The site on this target, an anti-sigma factor antagonist from Planobispora, posed a problem of mixed chemistry. Its largely helical surface set aliphatic side chains beside amides and charged groups, and a partner covering the former risked stripping water from the latter. The candidate partner was a helical minibinder of 67 residues. Every structure and binding effect described here was predicted by computation, and none was measured.

Target sequence: MRLHERAGGIVIAQVHGELTIGVEPLLGRQLNDLWGRPGLRALVVDVAEVGFCDSIGLGELIGVYNRCQVHQISFALAGAAGMLARLLDITGLHAVFVTFPDAAVAAEHLAADSEAER

Starting binder: SKEKMEKFKRSVVIFLYLLMNLLDKIRMLKEEGDKLSKEDVERLKELIKRDAKTLIKQYEKVIKEAQ

Folding the sequences together gives this model.
Amino acid sequence: MRLHERAGGIVIAQVHGELTIGVEPLLGRQLNDLWGRPGLRALVVDVAEVGFCDSIGLGELIGVYNRCQVHQISFALAGAAGMLARLLDITGLHAVFVTFPDAAVAAEHLAADSEAER
Amino acid sequence: SKEKMEKFKRSVVIFLYLLMNLLDKIRMLKEEGDKLSKEDVERLKELIKRDAKTLIKQYEKVIKEAQ
Repeated sequence: MRLHERAGGIVIAQVHGELTIGVEPLLGRQLNDLWGRPGLRALVVDVAEVGFCDSIGLGELIGVYNRCQVHQISFALAGAAGMLARLLDITGLHAVFVTFPDAAVAAEHLAADSEAER
Repeated sequence: SKEKMEKFKRSVVIFLYLLMNLLDKIRMLKEEGDKLSKEDVERLKELIKRDAKTLIKQYEKVIKEAQ
């Protein structure tokens, strides 16, 4: 996982490989240091390079989403395609997660929302 | 029919993931609540209440489709 900081308090978490049991460290643990960061307004989880995801991986995404909600951080999922897009549809999580085709689009949208709140 | 059974199974799967979402927030309140501000604790409680209402609506859908 790699973190990319953008203007406006936006962080992009680029995830690679698999979101499943036995992949260490788990996504939620990798992001633990974010929840106390001053000025963090939005988190984009970029899954374009995720090759496999199962119910454990979806649980990790839910956990990150919930922490964002509690800390008033906007959450977006970017790059979900193929198997992951089908899993989000089957589970109904596409109605829970705000999704975008890629991280750049997600970051632009979240930056525009911050400007509109002024 | 096959279509009715698949719709019912999907409704059950959605219910289960909504329950997982609610349980994760409740666990957060129990295990991490003392690390949160008073405002964040109150927000978490409101989110739990909202998610519980959504879960009840999904339960009703599951029961309706089981009939």

The starting design could not be placed on the target with any confidence. The first mutant, Asp40→Ala in the binder's second helix, was predicted to enhance affinity. The complex now had a credible arrangement, with the alanine just brushing the target's Val70. Removing a carboxylate from beside a hydrophobic side chain may have eased the approach, though there was no reliable earlier pose to compare. This became the best design so far.

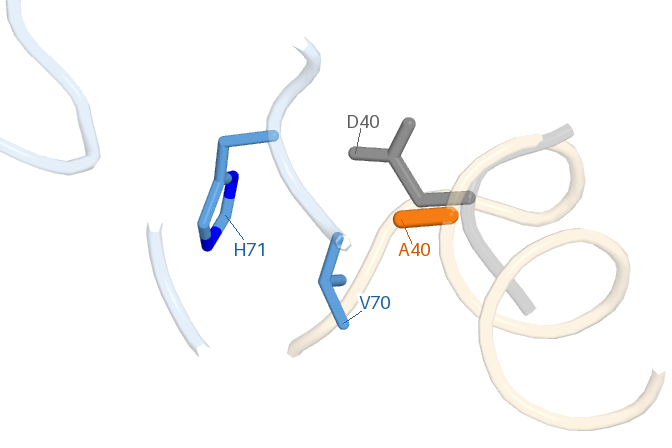
Asp40→Ala near Val70 and His71, with the old side chain in gray, the new one in orange and the target's residues in blue. Only one of the repeated predictions is pictured each time, with dashes for its possible hydrogen bonds; the text counts only contacts that most of the models share.

Introducing Leu18→Lys in the first helix raised predicted binding. Neither residue made any persistent contact with the target, so the contacts did not explain the gain. Possibly a charged side chain suited this spot on the binder better than a greasy one. The lysine was carried forward with Ala40.

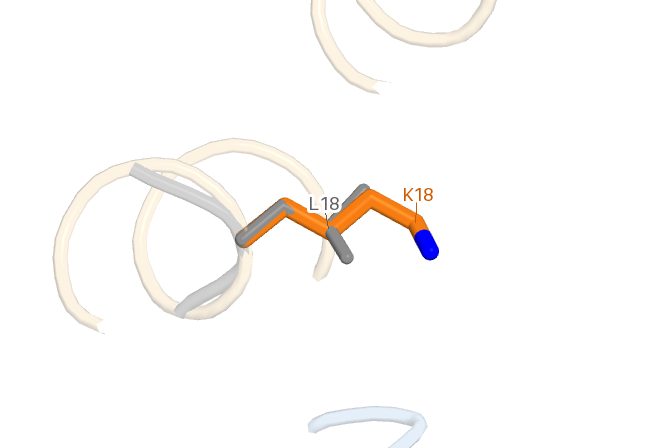
Leu18→Lys, with no target residue near enough to be drawn.

After Arg10→Leu, the computed affinity was far lower. The arginine, early in the first helix, had formed a salt bridge with the target's Asp89 and hydrogen-bonded to that residue's backbone. Leucine could do neither and settled against the target's Ile90, apparently a poor exchange for a charge pair. Arg10 stayed.

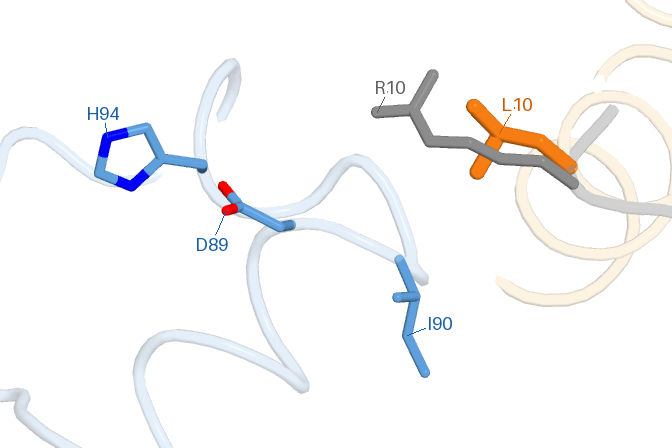
Arg10→Leu beside the target's Asp89, Ile90 and His94.

With Tyr17→Phe, the binder was expected to bind less readily. Both rings packed from the first helix against the target's Leu58 and Thr91, and the missing hydroxyl had no evident hydrogen-bond partner there. The contacts left this loss unexplained, and the tyrosine was kept.

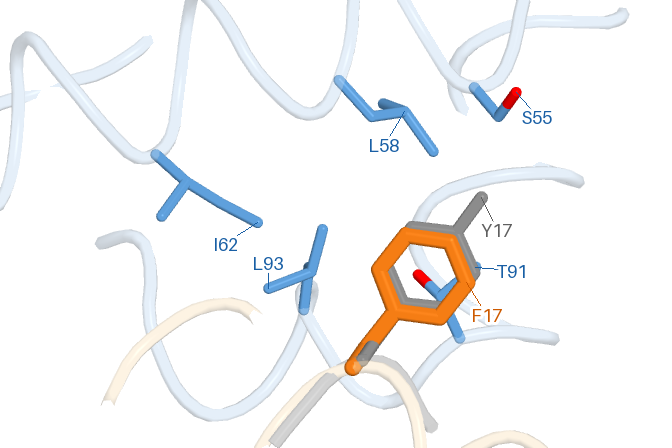
Tyr17→Phe among the target's Ser55, Leu58, Ile62, Thr91 and Leu93.

The prediction for Asn21→Asp was a large reduction in affinity. The asparagine, in the middle of the first helix, lay against the target's Ile62 and hydrogen-bonded to Asn66 through both side chain and backbone. Aspartate kept the packing and the side-chain bond, but the backbone bond went, as did the one from the binder's Lys25 to the target's Gln69. A charge pressed against isoleucine is costly to desolvate, which may have unsettled the neighbourhood. The replacement was dropped.

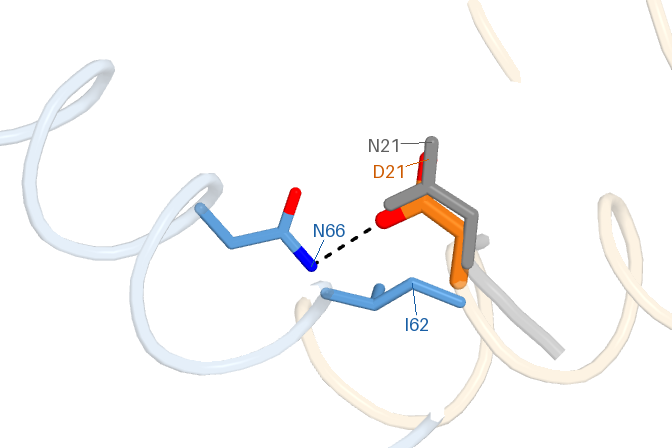
Asn21→Asp next to the target's Ile62 and Asn66.

The mutant Lys25→Ala also came out as strongly affinity-lowering in the calculation. One helical turn beyond position 21, the lysine had lain along the target's Asn66 and hydrogen-bonded to it and to Gln69, whereas alanine only grazed Asn66. The binder's Asn21 lost its backbone bond, its Leu47 moved from Gln69 to Asn66, and its Tyr17 picked up the target's Ser55. This suggested that the binder shifted without the lysine to hold it, and Lys25 was retained.

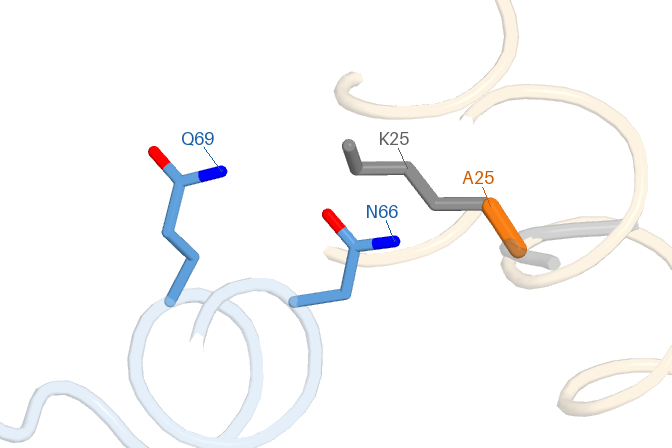
Lys25→Ala facing the target's Asn66 and Gln69.

Introducing Leu36→Asn sharply lowered predicted binding. From the loop between the binder's helices, the leucine had packed against the target's Val70; with a polar amide in its place, no trustworthy pose emerged. The mutant was set aside.

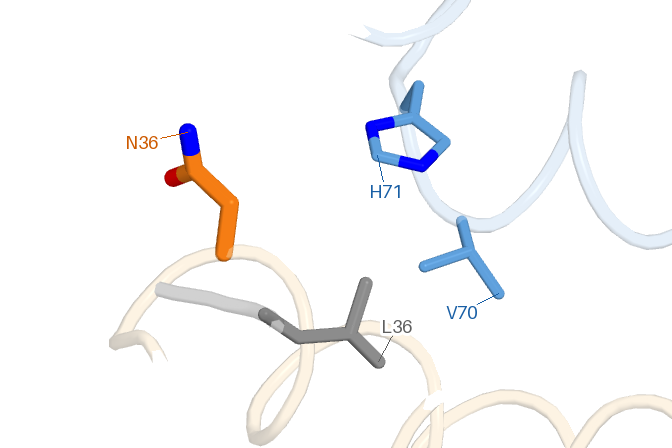
Leu36→Asn, laid onto the earlier design's pose, near the target's Val70 and His71.

After Leu36→Ala, the modelled affinity was likewise far lower, and the binder's position was again uncertain. Since a small nonpolar residue served no better than a polar one, the position probably needed hydrophobic bulk, whether to reach the target's Val70 or to hold the loop against the helices. Leu36 remained.

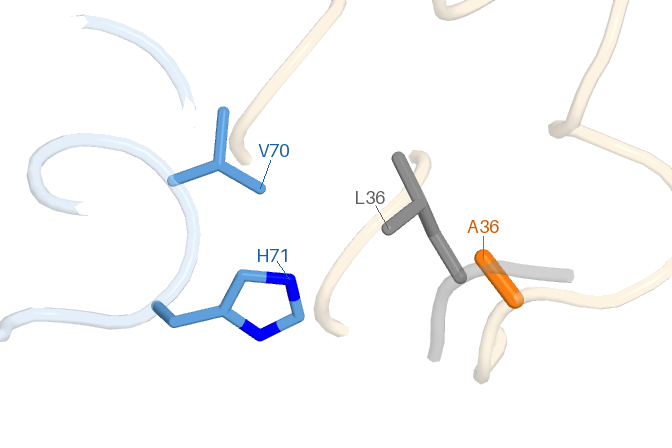
Leu36→Ala near the target's Val70 and His71.

Carrying Leu44→Ile in its second helix, the binder was predicted to bind less readily. Isoleucine still packed on the target's Val70, but a salt bridge from the binder's Asp24 to the target's Arg67 disappeared. Moving the branch closer to the backbone may have altered how the helices sat together, with effects some way off. The leucine was kept.

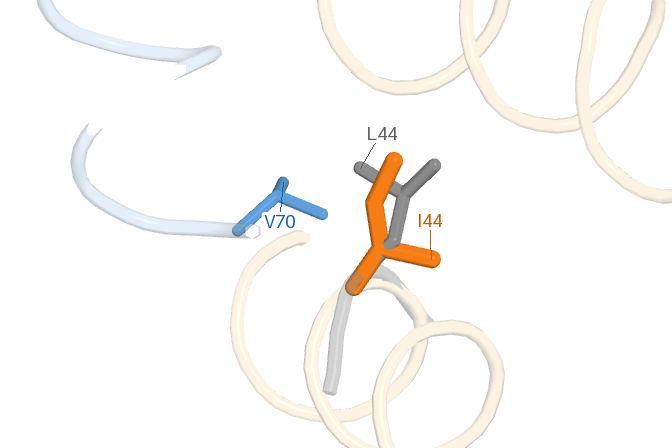
Leu44→Ile against the target's Val70.

For Ile14→Leu, the calculation gave a steep fall in affinity. The isoleucine, in the first helix, had only skimmed the target's Ile90, Thr91 and Gly92, yet the mutant had no dependable pose. Such light contacts hardly accounted for this, although leucine's more distant branch may have fitted the space badly. The replacement was not adopted.

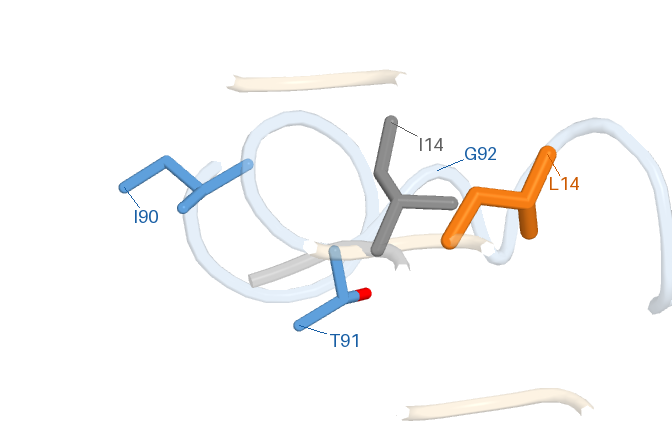
Ile14→Leu alongside the target's Ile90, Thr91 and Gly92.

The mutant Asn21→Val was predicted to be strongly affinity-enhancing. Valine gave up the side-chain hydrogen bond to the target's Asn66 while keeping the backbone bond and the packing on Ile62. Taken with the aspartate result, this suggested that the position was essentially hydrophobic: against Ile62, a charge fared worst, a neutral amide better and a hydrocarbon best. Val21 joined Ala40 and Lys18 in the best design so far.

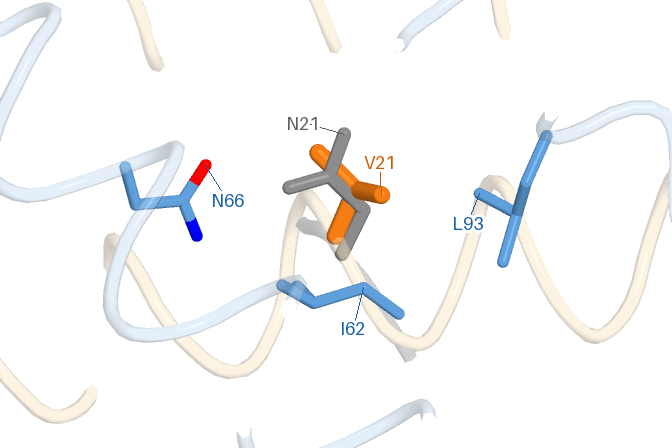
Asn21→Val among the target's Ile62, Asn66 and Leu93.

Introducing Lys25→Phe greatly lowered computed binding. The ring packed against the target's Asn66 and Val70 but could not reproduce the lysine's hydrogen bonds to Asn66 and Gln69. With both a small and a large nonpolar residue faring badly, the likely requirement was a donor able to reach those amides. Lys25 stayed.

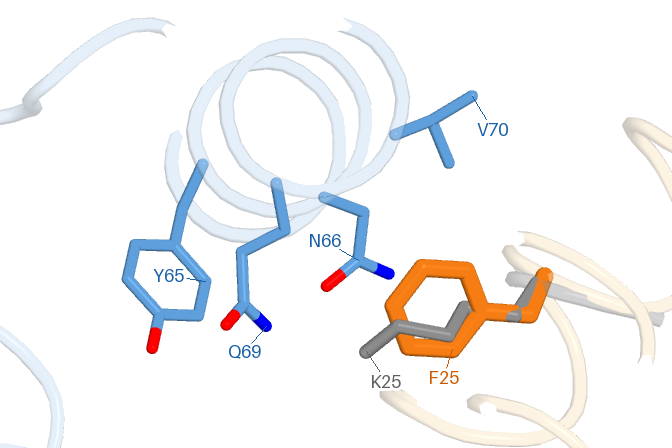
Lys25→Phe near the target's Tyr65, Asn66, Gln69 and Val70.

After Arg43→Lys, the predicted affinity was about the same. The arginine, in the second helix, had packed on the target's Val70 and Gln72 and hydrogen-bonded to the backbone of Val70. Lysine preserved the packing without the bond, which therefore seemed to contribute little. With nothing gained, the arginine remained.

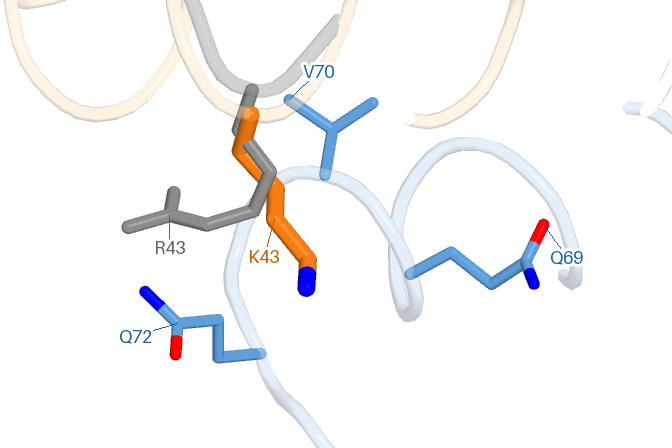
Arg43→Lys beside the target's Gln69, Val70 and Gln72.

With Ile14→Thr, the binder was expected to bind much as before. In place of isoleucine's glancing contacts, threonine hydrogen-bonded to the backbone of the target's Thr91, while the binder's Arg10 lost its bond to the backbone of Asp89, so the changes may have cancelled. Threonine also shares the β-branch that leucine lacks, hinting that shape mattered more than polarity here. Ile14 was kept.

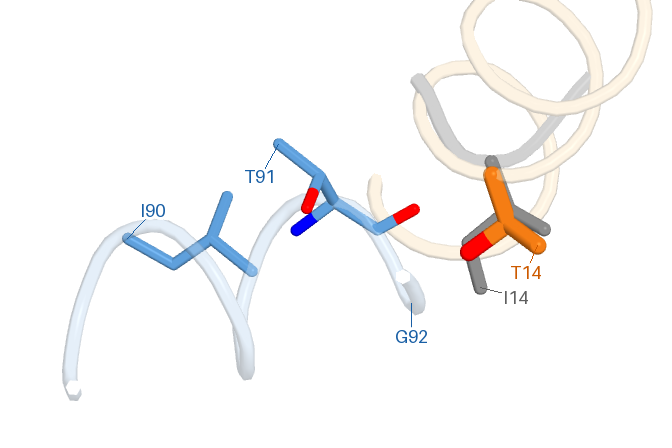
Ile14→Thr alongside the target's Ile90, Thr91 and Gly92.

The prediction for Asp24→Pro was reduced affinity. In the best design so far, the aspartate hydrogen-bonded to the target's Asn66; proline made only faint contact with it, and the binder's Met28 lost its packing on the same residue. Proline also lacks the amide hydrogen that a helix needs, so distortion of the first helix may have added to the cost. The replacement was discarded.

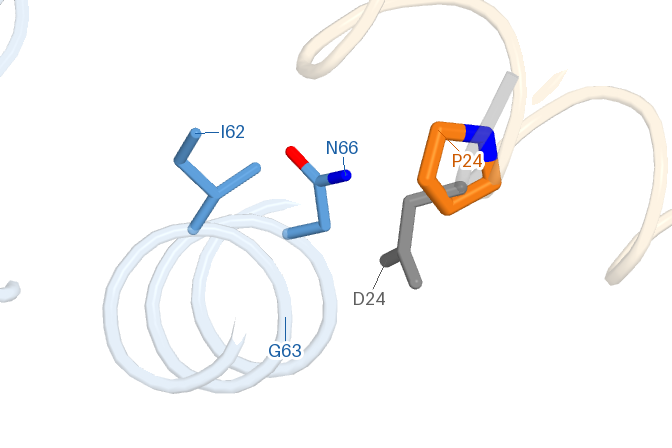
Asp24→Pro near the target's Ile62, Gly63 and Asn66.

The mutant Ala40→Ser was computed to preserve affinity. Serine brushed the target's Val70, as alanine had, and also just reached His71. Its tolerance suggested that the earlier gain came from removing aspartate's charge or bulk more than from anything special to alanine. Ala40 stayed.

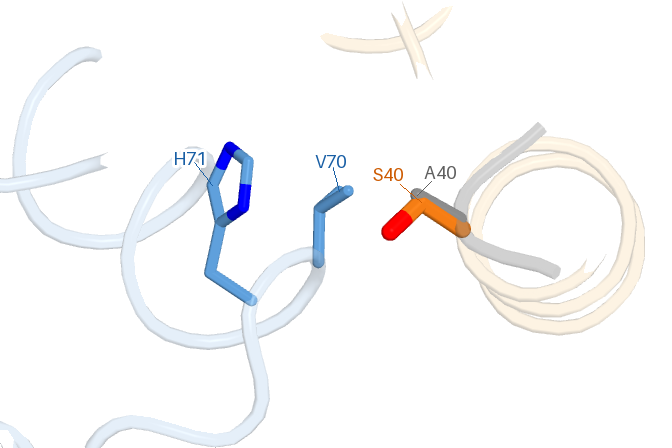
Ala40→Ser near the target's Val70 and His71.

Introducing Tyr17→Phe again, now alongside Val21, left predicted binding essentially intact. The ring kept its packing on the target's Leu58 and Thr91 and this time also reached Leu93. That extra contact may have offset whatever removing the hydroxyl had cost before; in any case, the effect depended on the surrounding design. Tyr17 was retained.

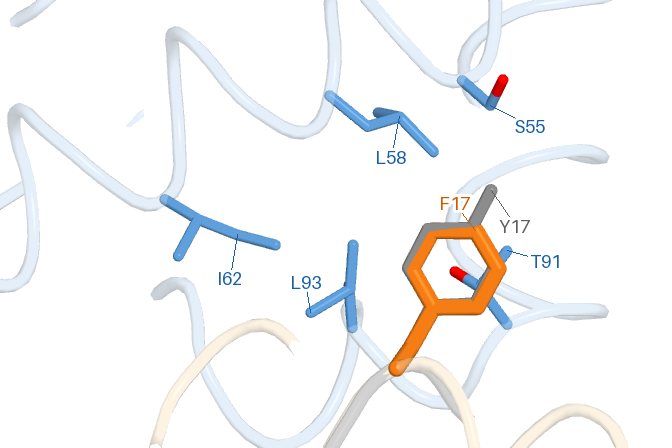
Tyr17→Phe among the target's Ser55, Leu58, Ile62, Thr91 and Leu93.

After Val13→Pro, the modelled affinity was lower. Valine had packed from the first helix onto the target's Thr91, whereas proline lay against Ile90. A bend in the helix could explain both the changed contact and the loss, and the valine was kept.

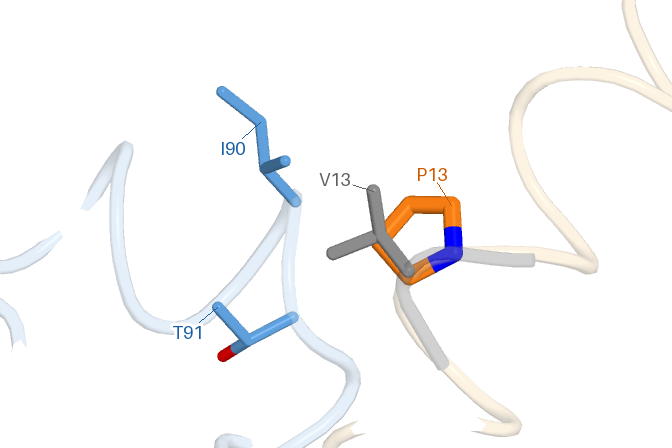
Val13→Pro beside the target's Ile90 and Thr91.

The best design overall therefore carried Leu18→Lys, Asn21→Val and Asp40→Ala. It was predicted to bind far better than the starting design, with a confidently modelled interface.

Final binder: SKEKMEKFKRSVVIFLYKLMVLLDKIRMLKEEGDKLSKEAVERLKELIKRDAKTLIKQYEKVIKEAQ

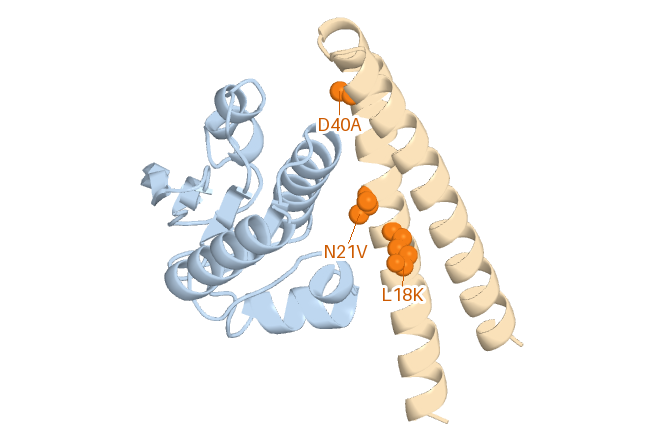
The final complex, with the target in pale blue, the binder in pale orange and the side chains that differ from the start as orange spheres.

The predictions favored a binder whose first helix matched the target's chemistry stretch by stretch. At one end, it needed Arg10 to pair with the target's Asp89. In the middle, it laid Val13 and an aromatic ring at 17 against the target's Thr91 and Leu58, with a β-branched residue at 14, and covered Ile62 with Met20 and a compact hydrophobic side chain at 21. Polar groups then took over, with Asp24 and especially Lys25 bonding to the target's Asn66, and Lys25 also to Gln69. The binder's Met28 packed across Asn66, Arg67 and Val70, and its Glu32 paired with Arg67, though neither these nor Met20 and Leu47 were ever replaced.

The second helix gathered around the target's Val70, using Leu44, Leu47 and a long basic side chain at 43. Nearby, the predictions favored a small uncharged residue at 40 and leucine at 36, even though Leu36 was not among the final contacts; away from the target, they preferred lysine to leucine at 18. They disfavored aspartate at 21 or 40, nonpolar substitutes for Arg10 or Lys25, proline in the first helix, and the seemingly harmless exchange of leucine and isoleucine at 14 or 44.